# Designing a minibinder for a polymer-forming cytoskeletal protein

Target, a polymer-forming cytoskeletal protein: MHRCWRSVLIRSKKDRERERAAEGPSQGGEGVISIIGPGVSVVGDVETPGSIRIEGRLTGSIRARKAVVVGRDGAVDGEIETADAIIAGSVVGTLKASSRLELQASARIEGTIRAATIKVEEGASVNGDLGMSTSSSSDPGDPSDAG

Starting binder: HSNLNINELFKEARKKYEEIKEYGYYRYKYEDDGKKYYADALVGVDKNGKLKARIKIHPKSSPDEVPEMSEEEFEKFVKEFEDFLYN

In silico complex, binder last:
């Protein structure tokens, strides 16, 4: 006899389900997708209203309104602030993903994670604090000193 | 100041998977700055034998009431986890 800890009205989805097509990709393409390629090293702050992929190394801060993807060979030392984040590489410092965070098996994070929902694969390493995404002290859309 | 530990979650889930061969649902309480929060976690083994988890943290505005996901929210949470687990 198998145990059923889900006595709520949760339908079993072990039968083939095809609802992943209900949400189109139309809103994710807002603005530019920026790329810091392999072998590139950036020291400084990066801001985009869209998304950015890190395949090289960045020391400093990233503020992306849509998404940050740190590739398997990518490394960020500093702060990431975004809505969605996918981490397959290295992050040392603070990672704030106000909406969704995905940690892939090769992810290595040292420091603080703040997120509301997290998807994680076995193999991911997190050394540090994992907590609730709080409202930032300033708007996530304005990275400059003036606010 | 979260005490939710992903490695501990996976150790628990691996033991459960060996017993029931299905993904599990876990609820954790944690404290941050003296306030209580919930983390709901679905954890399972994919077709490649790797553990995967989806975790949702519920902010609390009142210490008296334990926030519950609505039926629709929970169904979506489960659906999105199953898509992550099986795809």
């Amino acid at each position: 006899m198998h145990r059923c800890w889900r006595s709520v009205l949760i339908r079993s989805k072990k039968d083939r389900e095809r609802e992943r097509a209900a949400e189109g990709p139309s809103q994710g393409g807002e603005g530019v997708i920026s790329i810091i390629g392999p072998g590139v090293s950036v020291v400084g702050d990066v801001e985009t209203p869209g998304s950015i992929r890190i395949e090289g190394r960045l020391t400093g801060s990233i503020r992306a309104r849509k998404a940050v993807v740190v590739g398997r060979d990518g490394a960020v030392d500093g702060e990431i602030e975004t809505a969605d984040a996918i981490i397959a590489g290295s992050v040392v410092g603070t990672l704030k993903a106000s909406s969704r965070l995905e940690l892939q098996a090769s992810a290595r994070i040292e420091g603080t994670i703040r997120a509301a929902t997290i998807k994680v694969e076995e193999g991911a390493s997190v050394n540090g604090d994992l907590g609730m995404s709080t409202s930032s002290s300033s708007d996530p859309g304005d990275p400059s000193d003036a606010g | 100041h979260s005490n939710l530990n992903i490695n501990e979650l996976f150790k628990e889930a691996r033991k459960k998977y060996e017993e029931i061969k299905e993904y599990g649902y876990y609820r954790y309480k944690y404290e941050d700055d003296g306030k209580k929060y919930y983390a709901d976690a679905l954890v399972g083994v994919d077709k490649n034998g790797k553990l995967k988890a989806r975790i949702k943290i519920h902010p609390k505005s009142s210490p008296d009431e334990v926030p519950e996901m609505s039926e629709e929210e929970f169904e979506k949470f489960v659906k999105e986890f199953e898509d992550f687990l099986y795809n």

All structures and binding outcomes here are computed predictions, not measurements.

## 1. L4F, F10Y, L51K and F84H

Binder Leu4 rests on target Leu130, while binder Phe10, Leu51 and Phe84 cover target residues Lys119 to Glu122. Is predicted binding lower or higher after L4F, F10Y, L51K and F84H?

Lower, so the starting design remains the incumbent, the best so far. The candidate cannot be placed reliably on the target. Making three hydrophobic contacts more polar may be responsible, but no mutation is isolated.

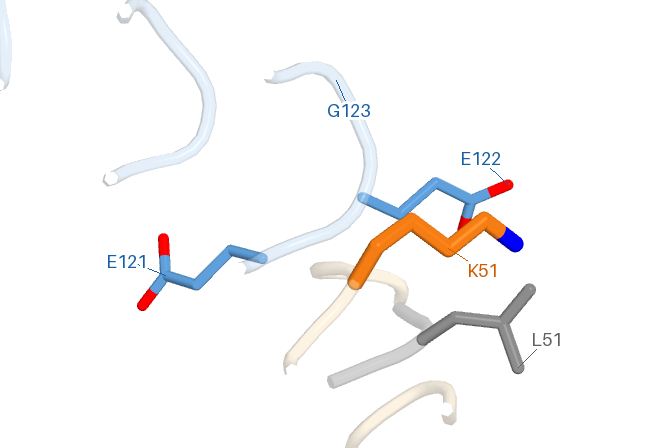
L51K is overlaid on the earlier pose near target Glu121, Glu122 and Gly123, with the old side chain gray, the new one orange and target residues blue. Only one of the repeated predictions is pictured each time, with dashes for its possible hydrogen bonds; the text follows the consensus of the predictions, so the two can differ.

## 2. R14H, G49S, A53L and F84A

Binder Arg14 forms a salt bridge with target Glu122, which binder Gly49 grazes. Binder Ala53 pairs backbones with target Val120, and binder Phe84 covers target Lys119 to Glu121. Are R14H, G49S, A53L and F84A predicted to help or harm binding?

They harm it in the model, and the incumbent stays. No dependable pose emerges. Losing both a salt bridge and a large aromatic contact is a plausible cause.

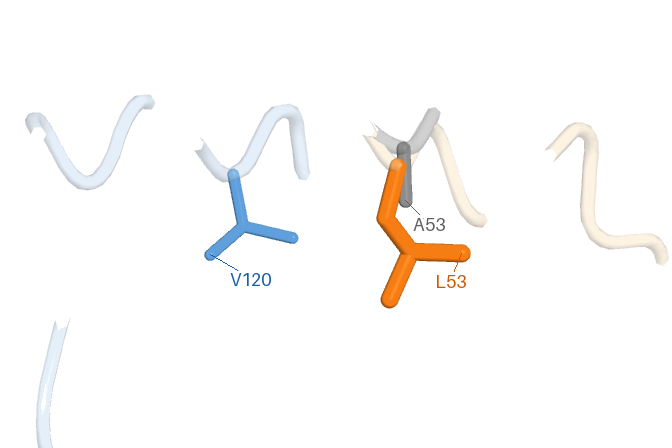
A53L is overlaid on the earlier pose beside target Val120.

## 3. N7R, K52M and E75K

Binder Asn7 brushes target Ala124, binder Lys52 lies against target Glu121, and binder Glu75 has no lasting contact. With N7R, K52M and E75K, is the candidate expected to hold on as well as before?

No, its predicted hold is weaker, and it is dropped. Its placement is uncertain, though removing a positive charge beside the target's acidic Glu121 may contribute.

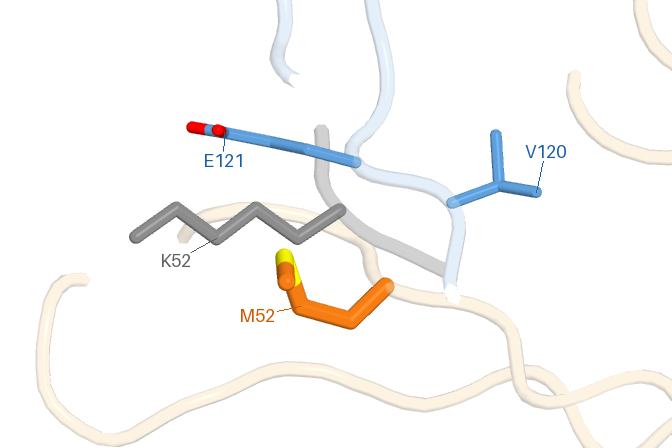
K52M is shown with target Val120 and Glu121.

## 4. E71V

Glu71, in the binder's second helix, makes no persistent target contact. Does the E71V candidate retain, exceed or fall short of the incumbent's predicted binding?

It roughly retains it, and the incumbent stays. The modelled pose moves, but valine finds no regular partner either, which probably explains the tolerance.

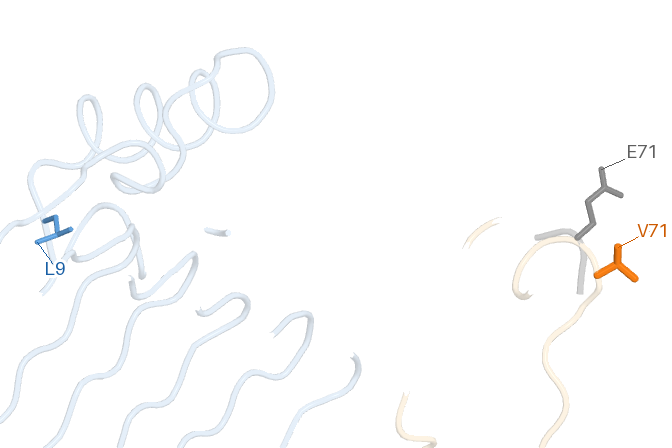
E71V is shown with target Leu9.

## 5. Y25L, L51E and K79A

Binder Tyr25 leans on target Trp5, binder Leu51 touches and hydrogen-bonds to target Glu122, and binder Lys79 has no stable contact. After Y25L, L51E and K79A, is the binder predicted to attach better?

No, it is predicted to attach less well, so the mutations are discarded. There is no trustworthy pose to inspect, but the new glutamate might repel target Glu122.

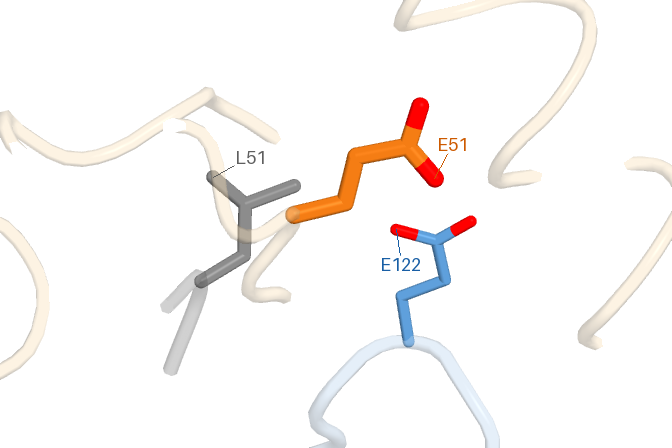
L51E is shown beside target Glu122.

## 6. Y30G

Tyr30, in the binder's first strand, only skims target Gly131 and Met132. What happens to predicted binding with Y30G?

It improves greatly, and this candidate becomes the incumbent. Glycine makes no lasting contact itself, but the binder repositions. Binder Asp32 gains a salt bridge with target Arg114 and contact with target Gly131, while binder Tyr37 hydrogen-bonds to the backbone of target Leu130. Removing the bulky ring probably lets these neighbours settle against the target.

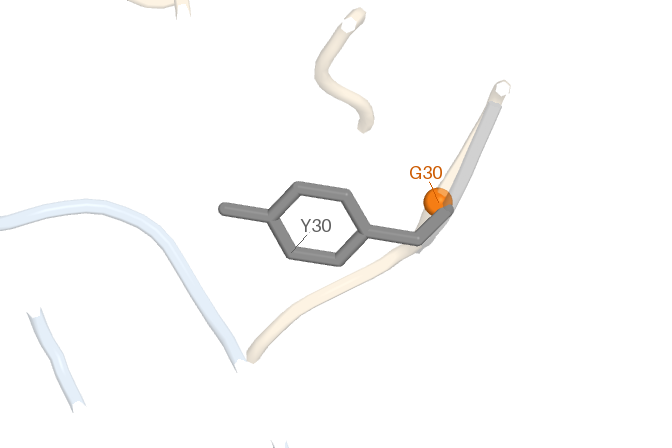
Y30G is shown with the old binder overlaid on the new pose and no target residue near enough to draw.

## 7. R14G, Y23W, R27Q and V78F

Binder Arg14 pairs with target Glu122, and binder Tyr23 grazes target Trp5 and Arg6. Binder Val78 meets target Leu9, while binder Arg27 has no regular partner. Is predicted binding lower or higher after R14G, Y23W, R27Q and V78F?

Lower, and the incumbent stands. Binder Gly14, Gln27 and Phe78 make no sustained contact, and the new tryptophan only brushes target Trp5. Binder Asn7 gains contact with target Val126, but the lost salt bridge and leucine contact may outweigh it.

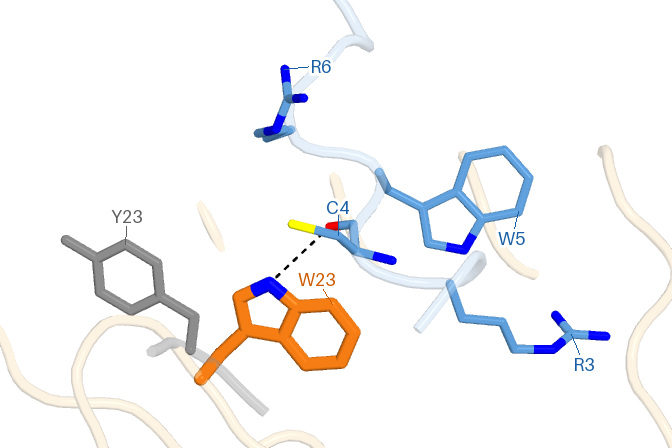
Y23W is shown with target Arg3, Cys4, Trp5 and Arg6.

## 8. F84E

Phe84, in the binder's second helix, lies across target Lys119, Val120 and Glu121. Does F84E help or harm predicted binding?

It harms it and is not kept. The glutamate forms a salt bridge with target Lys119, but the pose changes and binder Arg54 comes near that same positive charge. The ion pair apparently cannot replace the ring's broad nonpolar contact, and repulsion may add to the cost.

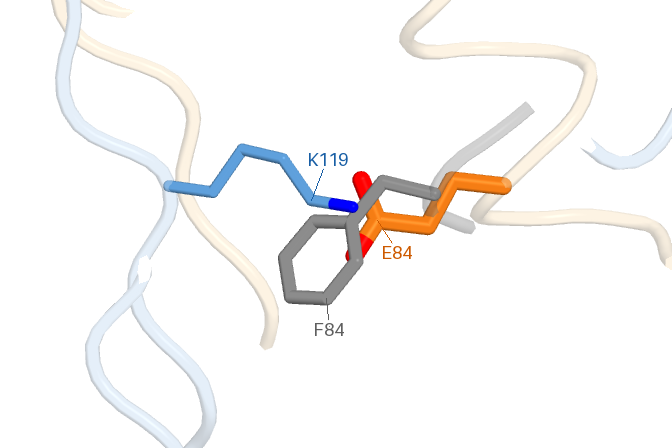
F84E is shown beside target Lys119, with the old binder overlaid on the new pose.

## 9. Y25E, Y37I, I55D and F84T

Binder Tyr25 skims target His2 and Arg3, and binder Tyr37 engages target Leu130 to Met132. Binder Ile55 pairs backbones with target Ile118, and binder Phe84 covers target Lys119 to Glu121. With Y25E, Y37I, I55D and F84T, is the modelled hold as good as before?

No, it is predicted to be far weaker, leaving the incumbent in place. No convincing pose is found. Losing aromatic contacts and placing aspartate, a poor strand former, in the pairing strand could both contribute.

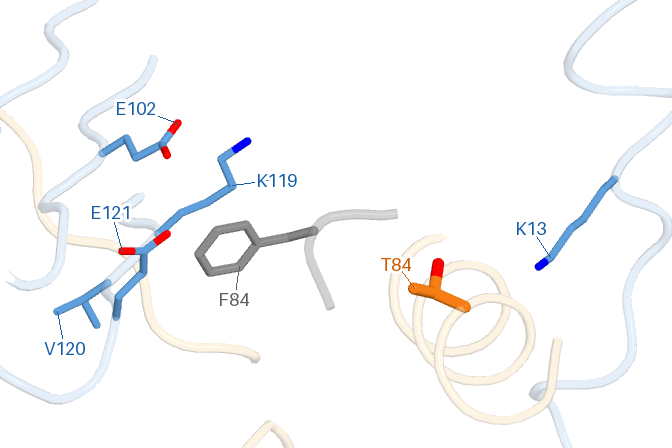
F84T is overlaid on the earlier pose near target Lys119, Val120 and Glu121.

## 10. E22K, Y25I and Y37E

Binder Glu22 and Tyr25 lightly touch the target's N-terminal segment. Binder Tyr37 hydrogen-bonds to target Leu130 and covers target Gly131 and Met132. With E22K, Y25I and Y37E, does the candidate retain, exceed or fall short of the incumbent's predicted binding?

It falls short and is dropped. In an altered pose, binder Lys22, Ile25 and Phe84 meet target Ile10, Arg6 and Glu102, respectively. Binder Glu37 keeps only target Met132, and binder Asp32 loses target Arg114 and Gly131. Disrupting this patch likely outweighs the gains.

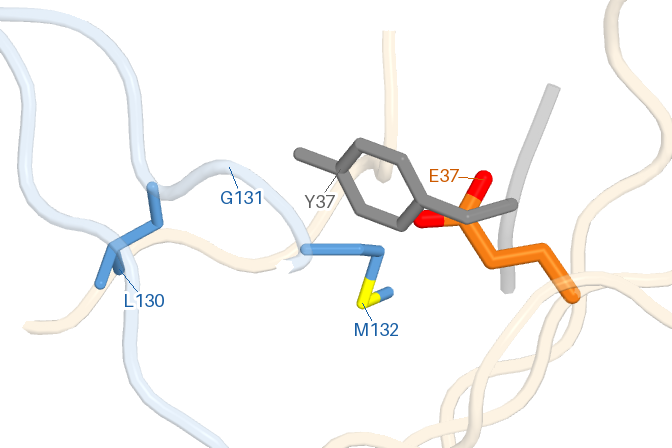
Y37E is shown with target Leu130, Gly131 and Met132.

## 11. Y25W

Tyr25, in the binder's first strand, makes only glancing contact with target His2 and Arg3. After Y25W, is the binder expected to attach better?

No, predicted attachment is about as before, and the incumbent remains. Tryptophan finds no consistent contact, suggesting that this ring contributes little directly in this design.

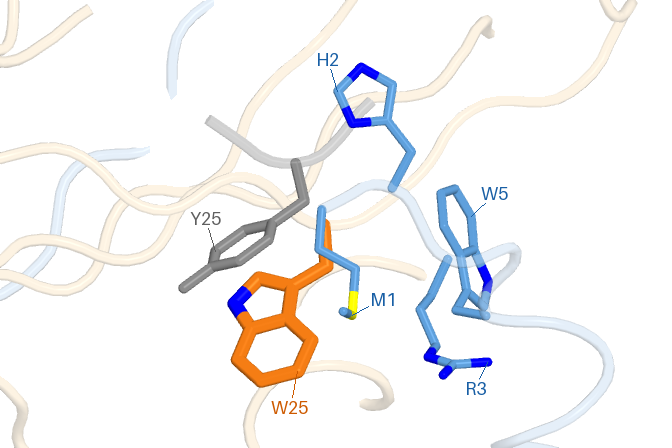
Y25W is shown with target Met1, His2, Arg3 and Trp5.

## 12. I57L, F74Y and V78F

Binder Ile57 pairs backbones with target Ala116 and touches target Leu130 and Met132. Binder Phe74 and Val78 meet target Trp5 and Leu9, respectively. What happens to predicted binding with I57L, F74Y and V78F?

It weakens, so none is kept. As the pose adjusts, binder Leu57 keeps its backbone bond but trades target Leu130 for Ile118 and Gly131, and binder Pro59 reaches target Met132. Binder Tyr74 retains target Trp5, while binder Phe78 loses target Leu9. A poorer hydrophobic fit is possible, but the contacts do not single out a cause.

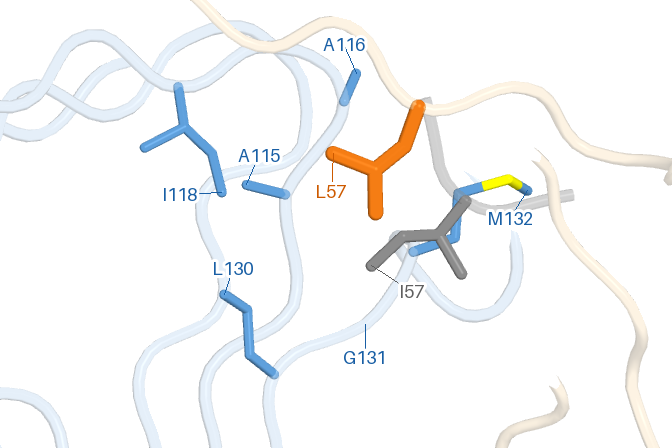
I57L is shown with target Ala116, Ile118, Leu130, Gly131 and Met132.

## 13. N3H, Y25W and R54L

Binder Asn3 has no lasting contact, binder Tyr25 grazes target His2 and Arg3, and binder Arg54 lies against target Lys119. Is predicted binding lower or higher after N3H, Y25W and R54L?

Higher, and all three enter the new incumbent. Binder Leu54 contacts target Thr117 and Lys119, binder Trp25 rests on target Arg3, and binder His3 stays free. Replacing a positive charge with a nonpolar group beside lysine plausibly helps. Y25W alone changes little, but R54L is not isolated, so the credit remains shared.

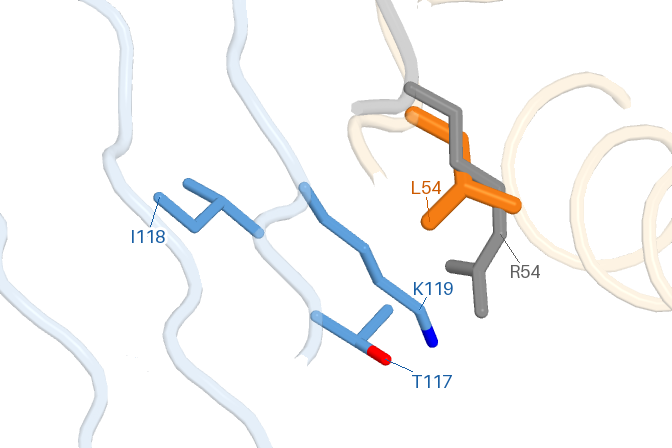
R54L is shown with target Thr117, Ile118 and Lys119.

## 14. Y23S, E80S and E82F

Binder Tyr23 now has no regular partner. Binder Glu80 skims target Arg100, Thr117 and Lys119, and binder Glu82 brushes target Ser12. Do Y23S, E80S and E82F help or harm predicted binding?

Neither, really, so the incumbent stays. The pose moves, yet none of the new residues engages the target consistently, suggesting that these positions are peripheral.

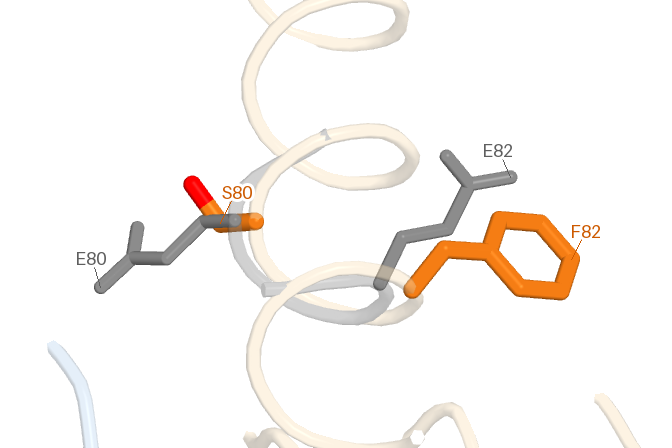
E82F and E80S are shown with the old binder overlaid on the new pose and no target residue near enough to draw.

## 15. E22T, Y23F and K52R

Binder loop residues Glu22 and Tyr23 lack stable contacts, while binder Lys52 rests against target Glu121. With E22T, Y23F and K52R, is the candidate expected to hold on as well as before?

No, its computed hold is weaker, and it is set aside. The loop residues remain unengaged, and binder Arg52 only grazes target Val120 and Glu121. Since arginine preserves the charge, lysine's shape may matter, although the loop mutations could also contribute.

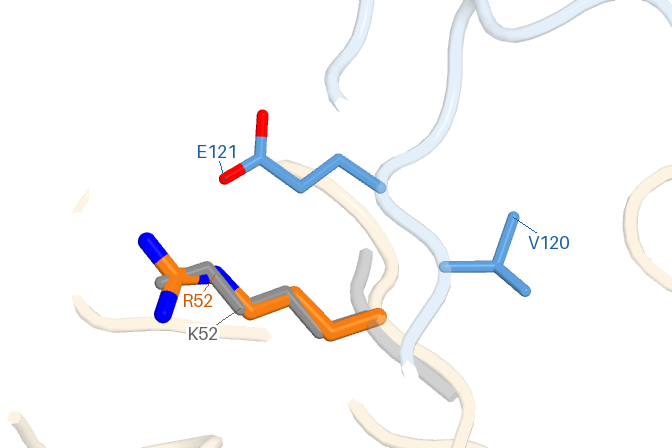
K52R is shown with target Val120 and Glu121.

## 16. I20L, S61E, F74M and F81L

Binder Phe74 now touches target Arg3 and Val8, while binder Ile20, Ser61 and Phe81 have no persistent contacts. With I20L, S61E, F74M and F81L, does the candidate retain, exceed or fall short of the incumbent's predicted binding?

It exceeds it and becomes the incumbent. None of the new residues makes lasting target contact. The binder resettles, with its Ile57 gaining target Gly131 and its Leu54 losing target Lys119. These contacts do not explain the gain; repacking within the binder is one possibility.

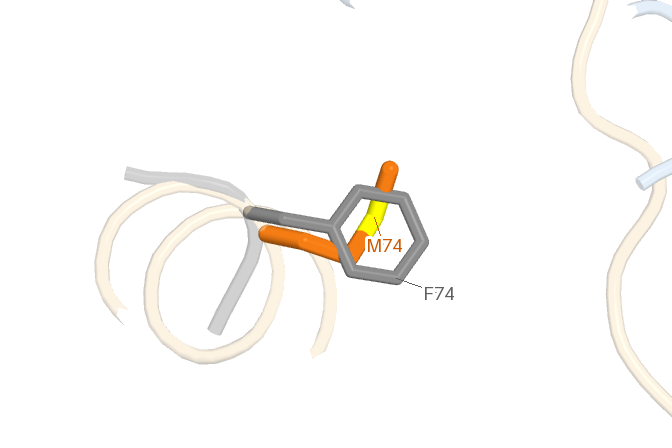
F74M is shown with the old binder overlaid on the new pose and no target residue near enough to draw.

## What this target wants from a binder

The overall best is candidate 16, which carries N3H, I20L, Y25W, Y30G, R54L, S61E, F74M and F81L. It is predicted to bind far better than the start, through a confidently modelled interface.

Final binder: HSHLNINELFKEARKKYEELKEYGWYRYKGEDDGKKYYADALVGVDKNGKLKALIKIHPKESPDEVPEMSEEEMEKFVKELEDFLYN

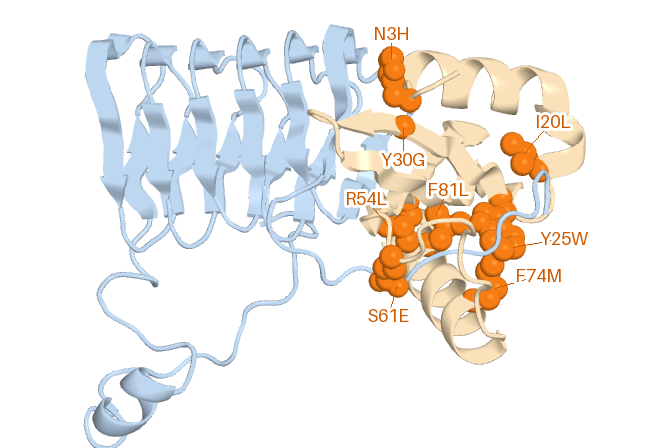
The final complex shows the target in pale blue and the binder in pale orange, with side chains that differ from the start as orange spheres.

The predictions favor a binder strand whose Leu51, Ala53, Ile55 and Ile57 pair backbones with target Glu122, Val120, Ile118 and Ala116. Nonpolar side chains surround it: binder Phe10 and Phe84 cover the region around target Val120, and binder Leu4 and Ile6 meet target Leu130. Binder Arg14 and Asp32 supply opposite charges to target Glu122 and Arg114, while binder Lys52 lies against target Glu121.

Near target Leu130 to Met132, the predictions favor tyrosine at binder position 37 and glycine at 30, the clearest single gain. Leucine appears suitable at binder position 54, though it is only tested in combination.

They disfavor replacing binder Phe84 with glutamate. Less certainly, because the mutations come in groups, they also disfavor charges at binder positions 51 and 55, phenylalanine at 78, and replacing binder Arg14, Tyr37 or Lys52.